The target is UPF0235 protein D6D85_11665: MVELTLLEGSEMRVSILVIPNARKNEVVEEGDHLKVYVTAPPVHGRANEAVIEVLAEFFGIKKNKIRIIRGERSREKVVEIQK

The starting binder is a nanobody (VHH): EVQLLESGGGLVQPGGSLRLSCAASLFTFSKFFMSWVRQAPGKGPEWVSGIDKNGGNAYYADSVQGRFTISRDNSKNTLYLQMNSLRAEDTAVYYCARMLVFYNSGGNIELIMLSRGQGTLVTVSS

The site takes in the target's N-terminal stretch, M1 to L7, and a strand-and-loop region comprising E29 and G31 to L34. It also includes the target's helical F58 and F59, the adjoining G60, strand residues M12, V14 and I81, and the terminal K83.

All structures here are computed, and every stated effect on binding comes from a calculation on the interface rather than a measurement. Numbering is sequential along each chain and follows no antibody scheme. Residues belong to the binder unless marked as the target's. Each design is made from the best so far, the incumbent, and compared with it.

## Design 1

Q: What does F102→L/L114→F do in CDR3?

A: It is predicted to be helpful, and becomes the incumbent. L114 lies against target F58 and F59, whereas the larger F114 reaches target M12, F59, I81 and K83, with a backbone hydrogen bond to the last. L102 keeps target D32 and H33 but trades target V14 and L34 for E29. Elsewhere, K31 loses its salt bridge to target E26. The ring at 114 plausibly fills a hydrophobic patch better, although neither replacement is tested alone.

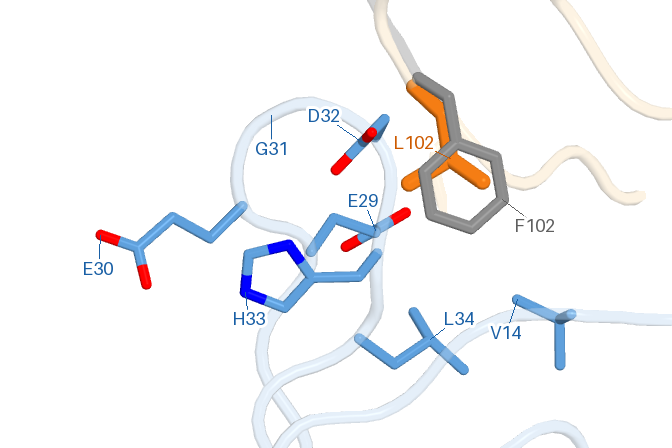
F102→L, with the old side chain gray, the new one orange, and target V14 and E29 to L34 blue. Throughout, dashed lines are the polar contacts of just the one model drawn; the text goes by what most predictions agree on, which may be fewer bonds.

## Design 2

Q: Does removing a CDR3 side chain with E110→G matter?

A: The replacement is predicted to be harmless but no improvement, so the incumbent stays. E110 rests against target L7, while glycine only grazes target E3. Neighbouring residues lose backbone hydrogen bonds to target T5 and L7, and Y59 gains contact with target V2. The contacts do not explain why those losses cost so little.

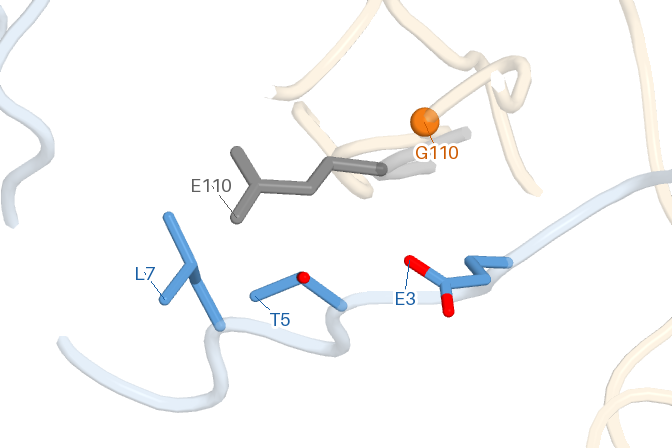
E110→G beside target E3, T5 and L7.

## Design 3

Q: How does F32→L/F114→D, spanning CDR1 and CDR3, fare?

A: It is expected to hurt greatly. In the incumbent, F32 meets target F58, and F114 sits among target M12, F59 and I81. The variant cannot be placed reliably, so its contacts are unknown. Putting a carboxylate among nonpolar side chains is usually costly, but the loss of either ring could contribute.

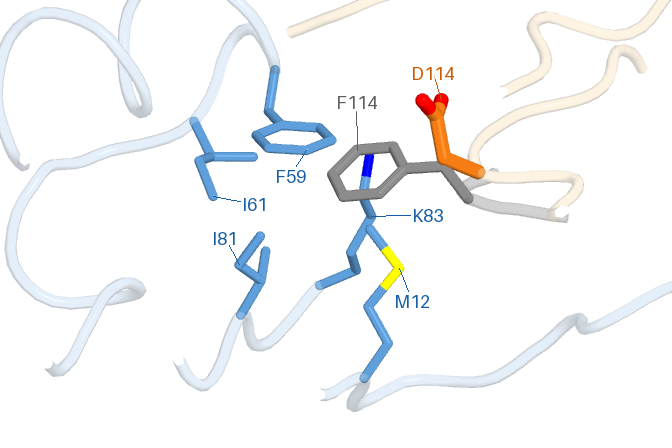
F114→D with target M12, F59, I61, I81 and K83.

## Design 4

Q: What follows from a smaller ring in CDR3, Y103→H?

A: This is expected to help, and the design becomes the incumbent. Both residues touch target G31 and share a main-chain hydrogen bond with it. Further along, M113 exchanges target E8 for L6, and N108 eases away from target E3. The gain belongs to this single replacement, but its unchanged local contacts offer no clear reason.

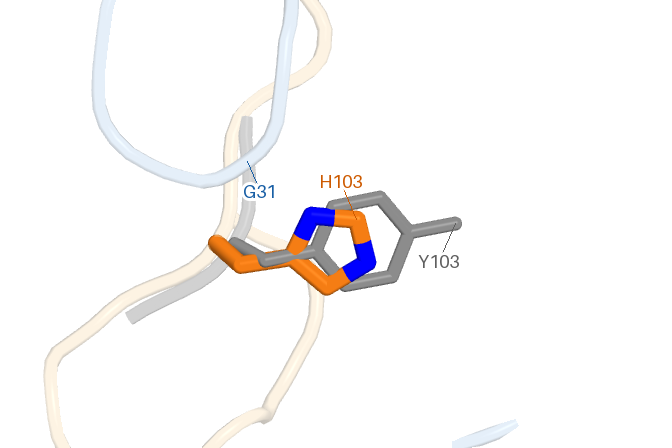
Y103→H next to target G31.

## Design 5

Q: Where does F32→I/F114→D leave the binder?

A: The pair is predicted to be very harmful. I32 retains the contact with target F58. D114 keeps target F59 and the backbone bond to target K83, but loses target M12 and I81. The salt bridge from K53 to target E29 also disappears. Both designs carrying D114 fall far behind, which suggests that a short, charged side chain suits this patch poorly, though both also alter position 32.

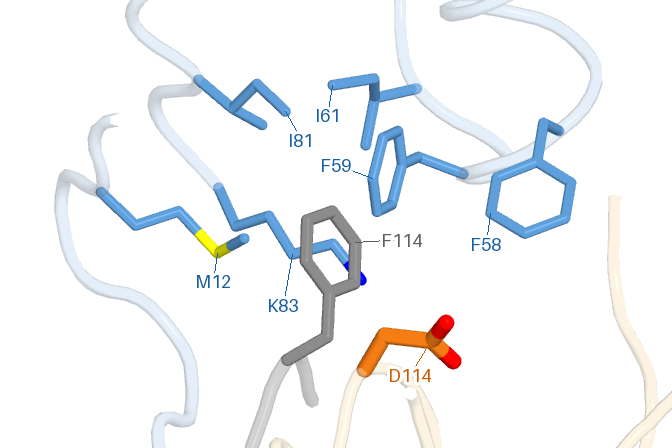
F114→D among target M12, F58, F59, I81 and K83.

## Design 6

Q: What about F32→M/I112→V, nonpolar replacements in CDR1 and CDR3?

A: Together they are expected to hurt badly. The incumbent's F32 leans on target F58 and its I112 on target L7, but the variant yields no trustworthy arrangement to compare. Flexible methionine and shorter valine may fit those surfaces less well, and their effects cannot be separated.

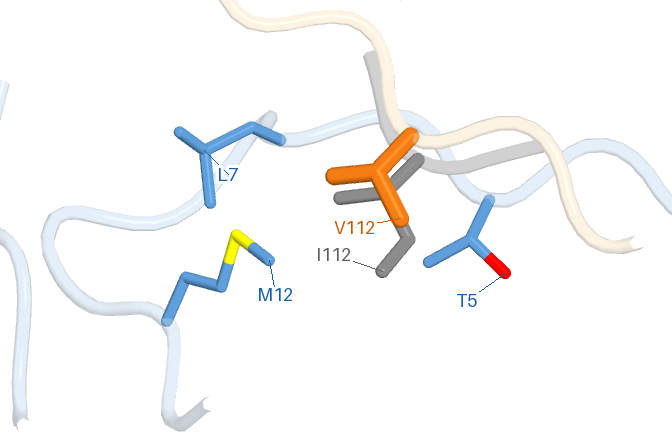
I112→V with target T5, L7 and M12.

## Design 7

Q: Does branching a CDR3 side chain with M99→L change anything?

A: Yes, it is predicted to be harmful. M99 only brushes target E29, and leucine is similarly marginal against target L6 and E29. Elsewhere, K53 loses its salt bridge, K31 leaves target F58 and M113 leaves target L6, although R98 and L100 gain contacts with target F58. Position 99 may therefore act indirectly, by shaping the loops around it.

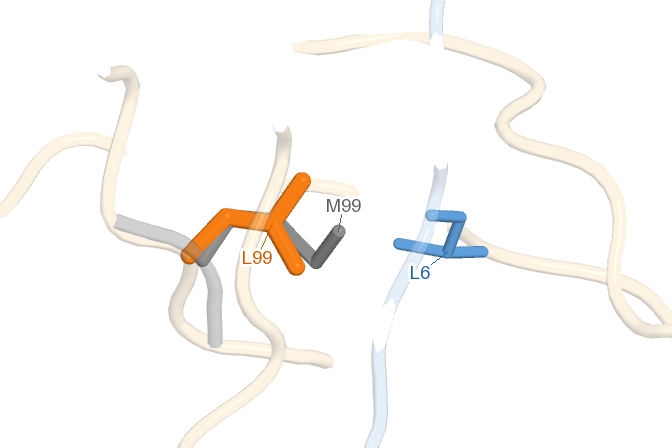
M99→L near target L6.

## Design 8

Q: What comes of neighbouring valines in CDR3, N108→V/I109→V?

A: The predicted effect is neutral, and the incumbent stands. Position 108 moves from a faint contact with target E3 to resting against target M1. V109 preserves the main-chain hydrogen bond from I109 to target E3, a kind of bond that needs no particular side chain.

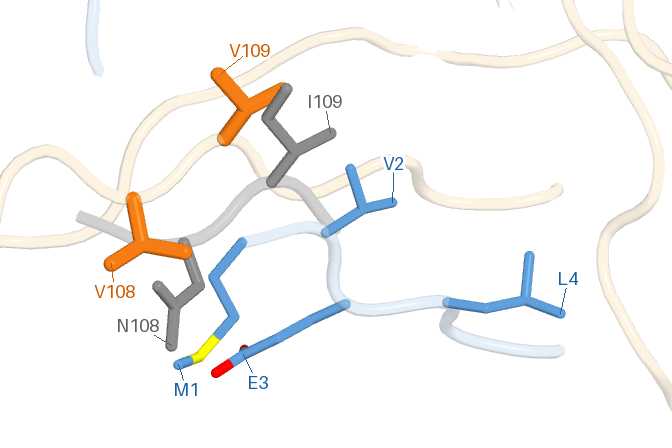
N108→V/I109→V alongside target M1, V2, E3 and L4.

## Design 9

Q: How does the interface respond to E110→Y in CDR3?

A: The replacement is expected to hurt. In the current incumbent, E110 hardly reaches target T5. Tyrosine lies against target T5 and L7, while L102 loses target E29. Since glycine is tolerated here in an earlier background, added bulk is a likelier cause than lost charge. More contact at one position need not improve the whole.

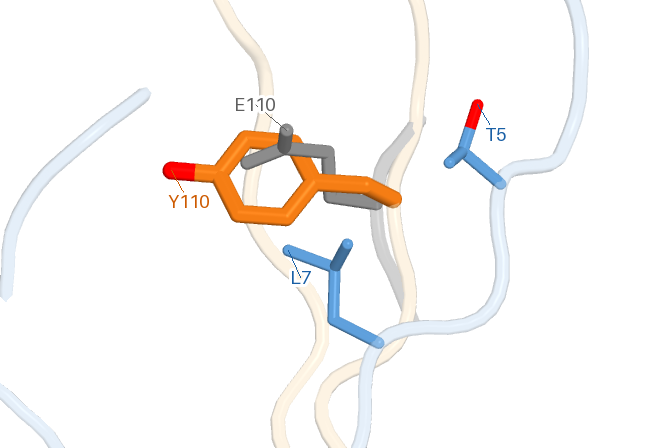
E110→Y beside target T5 and L7.

## Design 10

Q: What does Y59→L/I109→L bring to CDR2 and CDR3?

A: It is predicted to be harmless, with no gain, and is not carried forward. Neither tyrosine nor leucine at 59 holds a consistent target contact, and L109 maintains the backbone bond to target E3. As with valine, the exact aliphatic shape at 109 seems to matter little.

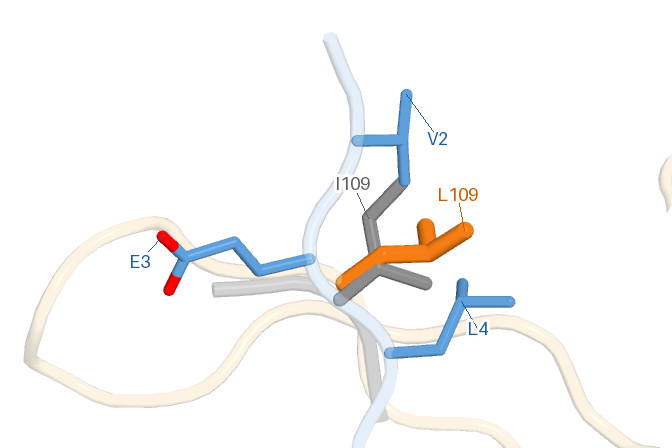
I109→L with target V2, E3 and L4.

## Design 11

Q: What is the effect of L111→I/F114→Y, late in CDR3?

A: It is predicted to be severely harmful. Beforehand, L111 pairs its backbone with target T5, and F114 occupies the patch around target M12, F59 and I81. Afterwards, the modelled complex is too uncertain to read. A buried hydroxyl at 114 or branching near the backbone at 111 might be responsible, or both.

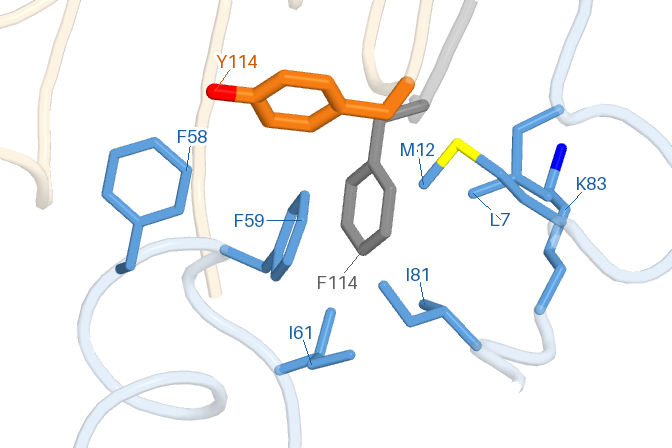
F114→Y amid target L7, M12, F58, F59, I81 and K83.

## Design 12

Q: How does CDR3 take V101→G/N108→Y?

A: This pair is expected to hurt a great deal. G101 retains valine's backbone hydrogen bond to target E29, and position 108 trades a glancing contact with target E3 for target M1. I109 gains a backbone bond to target M1, while binder V2 leaves target G60. These shifts hardly explain so large a drop. Glycine may loosen the loop, but the tyrosine cannot be ruled out.

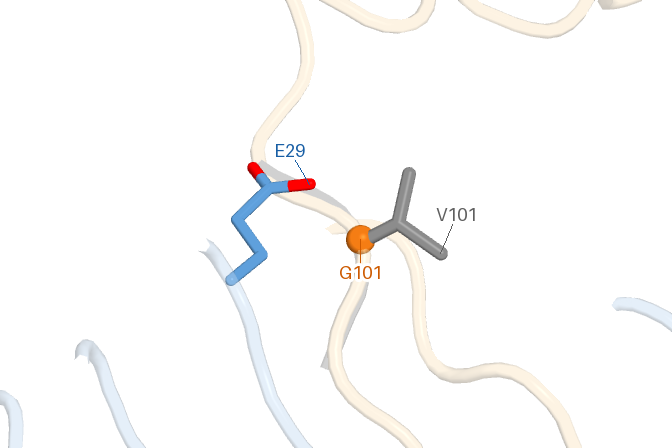
V101→G next to target E29.

## Design 13

Q: What happens with K53→N/I109→T, in CDR2 and CDR3?

A: The combination is predicted to be harmful. Neutral N53 cannot reproduce lysine's salt bridge to target E29 and finds no lasting partner. T109 keeps the backbone bond to target E3, but elsewhere F114 loses target I81. The missing charge pair is a reasonable explanation, though a polar side chain at 109 may share the cost.

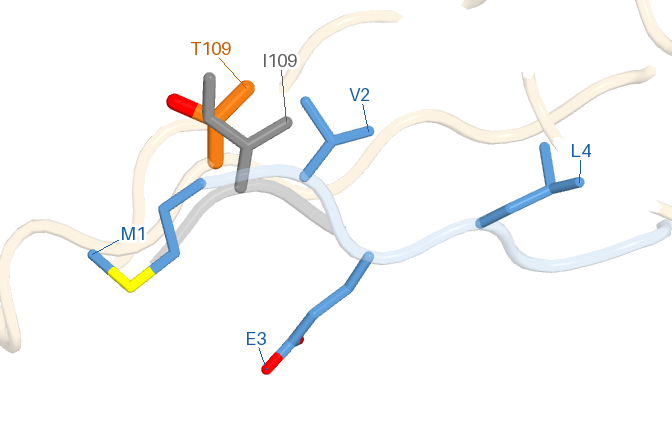
I109→T alongside target M1 to L4.

## Design 14

Q: How does L102→F/H103→T in CDR3 compare?

A: It is expected to help, and takes over as the incumbent. F102 keeps leucine's contacts with target E29, D32 and H33 and adds target G31 and L34. T103 no longer nestles against target G31 but preserves the main-chain bond to it. The restored ring seems to cover this turn more fully, although threonine may contribute too.

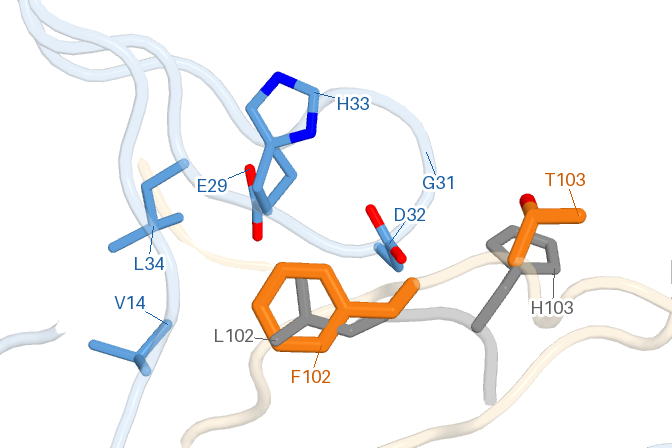
L102→F/H103→T with target V14, E29 and G31 to L34.

## Design 15

Q: What results from F102→K/M113→V in CDR3?

A: The design is expected to hurt binding substantially. Of the surface that F102 covers, lysine keeps only target D32. V113 matches methionine's backbone bond to target T5 and its contact with target L6. That points to position 102, without isolating it: despite the nearby acidic residues, a positive charge appears a poor substitute for a broad nonpolar surface.

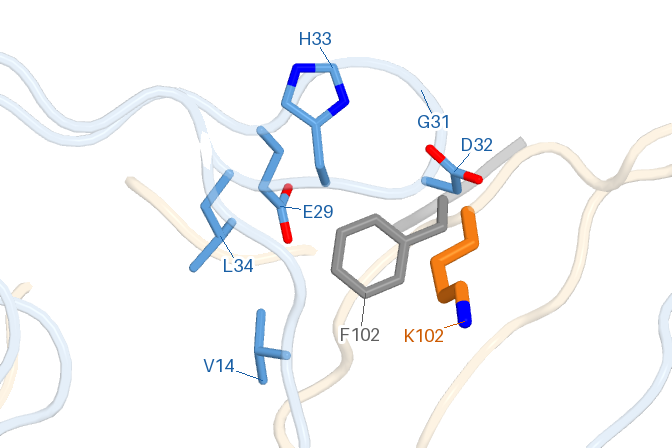
F102→K with target V14, E29 and G31 to L34.

## Design 16

Q: What does adding a hydroxyl in CDR1, F32→Y, do?

A: It is predicted to be harmful, and the incumbent remains. F32 touches both target F58 and F59. Tyrosine stays against target F58 and hydrogen-bonds to its backbone, but loses target F59. K31 also leaves target F58, and Q3 loses its bond to target G60. Accommodating the hydroxyl may shift the ring at a cost that the new bond does not repay.

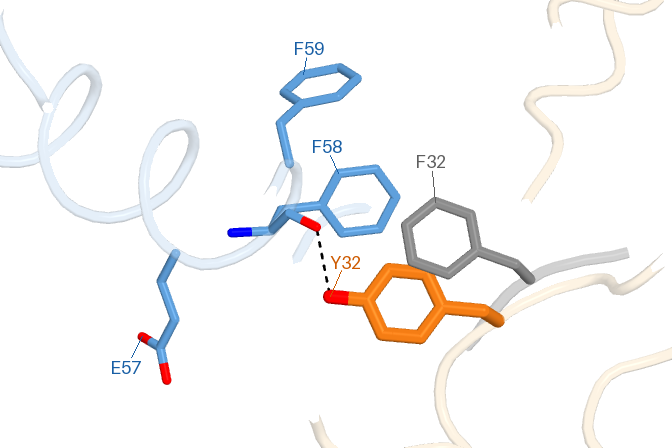
F32→Y beside target E57, F58 and F59.

## What the target wants

Design 14 is the best overall, with predicted binding far better than the start. Its net changes are Y103→T/L114→F, since position 102 returns to phenylalanine.

Its sequence is: EVQLLESGGGLVQPGGSLRLSCAASLFTFSKFFMSWVRQAPGKGPEWVSGIDKNGGNAYYADSVQGRFTISRDNSKNTLYLQMNSLRAEDTAVYYCARMLVFTNSGGNIELIMFSRGQGTLVTVSS

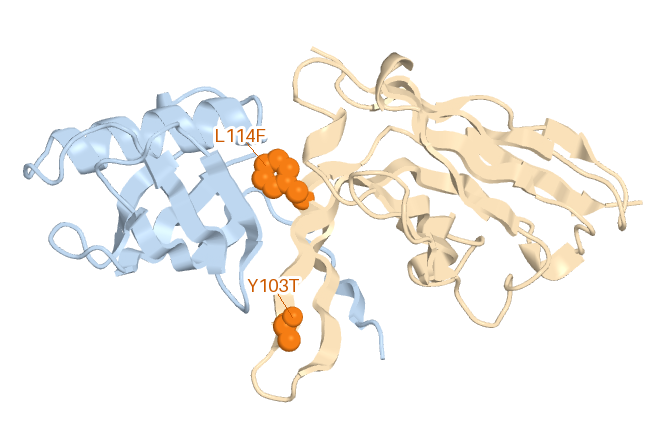
The whole final complex, with the target pale blue, the binder pale orange and the side chains that differ from the start as orange spheres.

The final modelled interface is moderately confident, and many replacements are seen only in pairs. Within those limits, the predictions favor phenylalanine at 32 against target F58 and F59, at 102 across the turn from target E29 to L34, and at 114 among target M12, F59 and I81. They also favor keeping M99, and a positive K53 opposite target E29.

Backbone pairing carries much of the rest. V101 and T103 bond to target E29 and G31, while I109, L111 and M113 run along target E3 and T5. Nonpolar side chains support that pairing, with I112 against target L7 and framework V37, P45 and W47 covering target L4 and L6. Position 109 appears to accept isoleucine, valine or leucine.

The predictions argue against tyrosine at 32 or 110 and, less directly, against aspartate or tyrosine at 114, lysine at 102 and glycine at 101. On the whole, they favor an intact backbone pairing, with charges and hydroxyls kept off the three phenylalanine positions.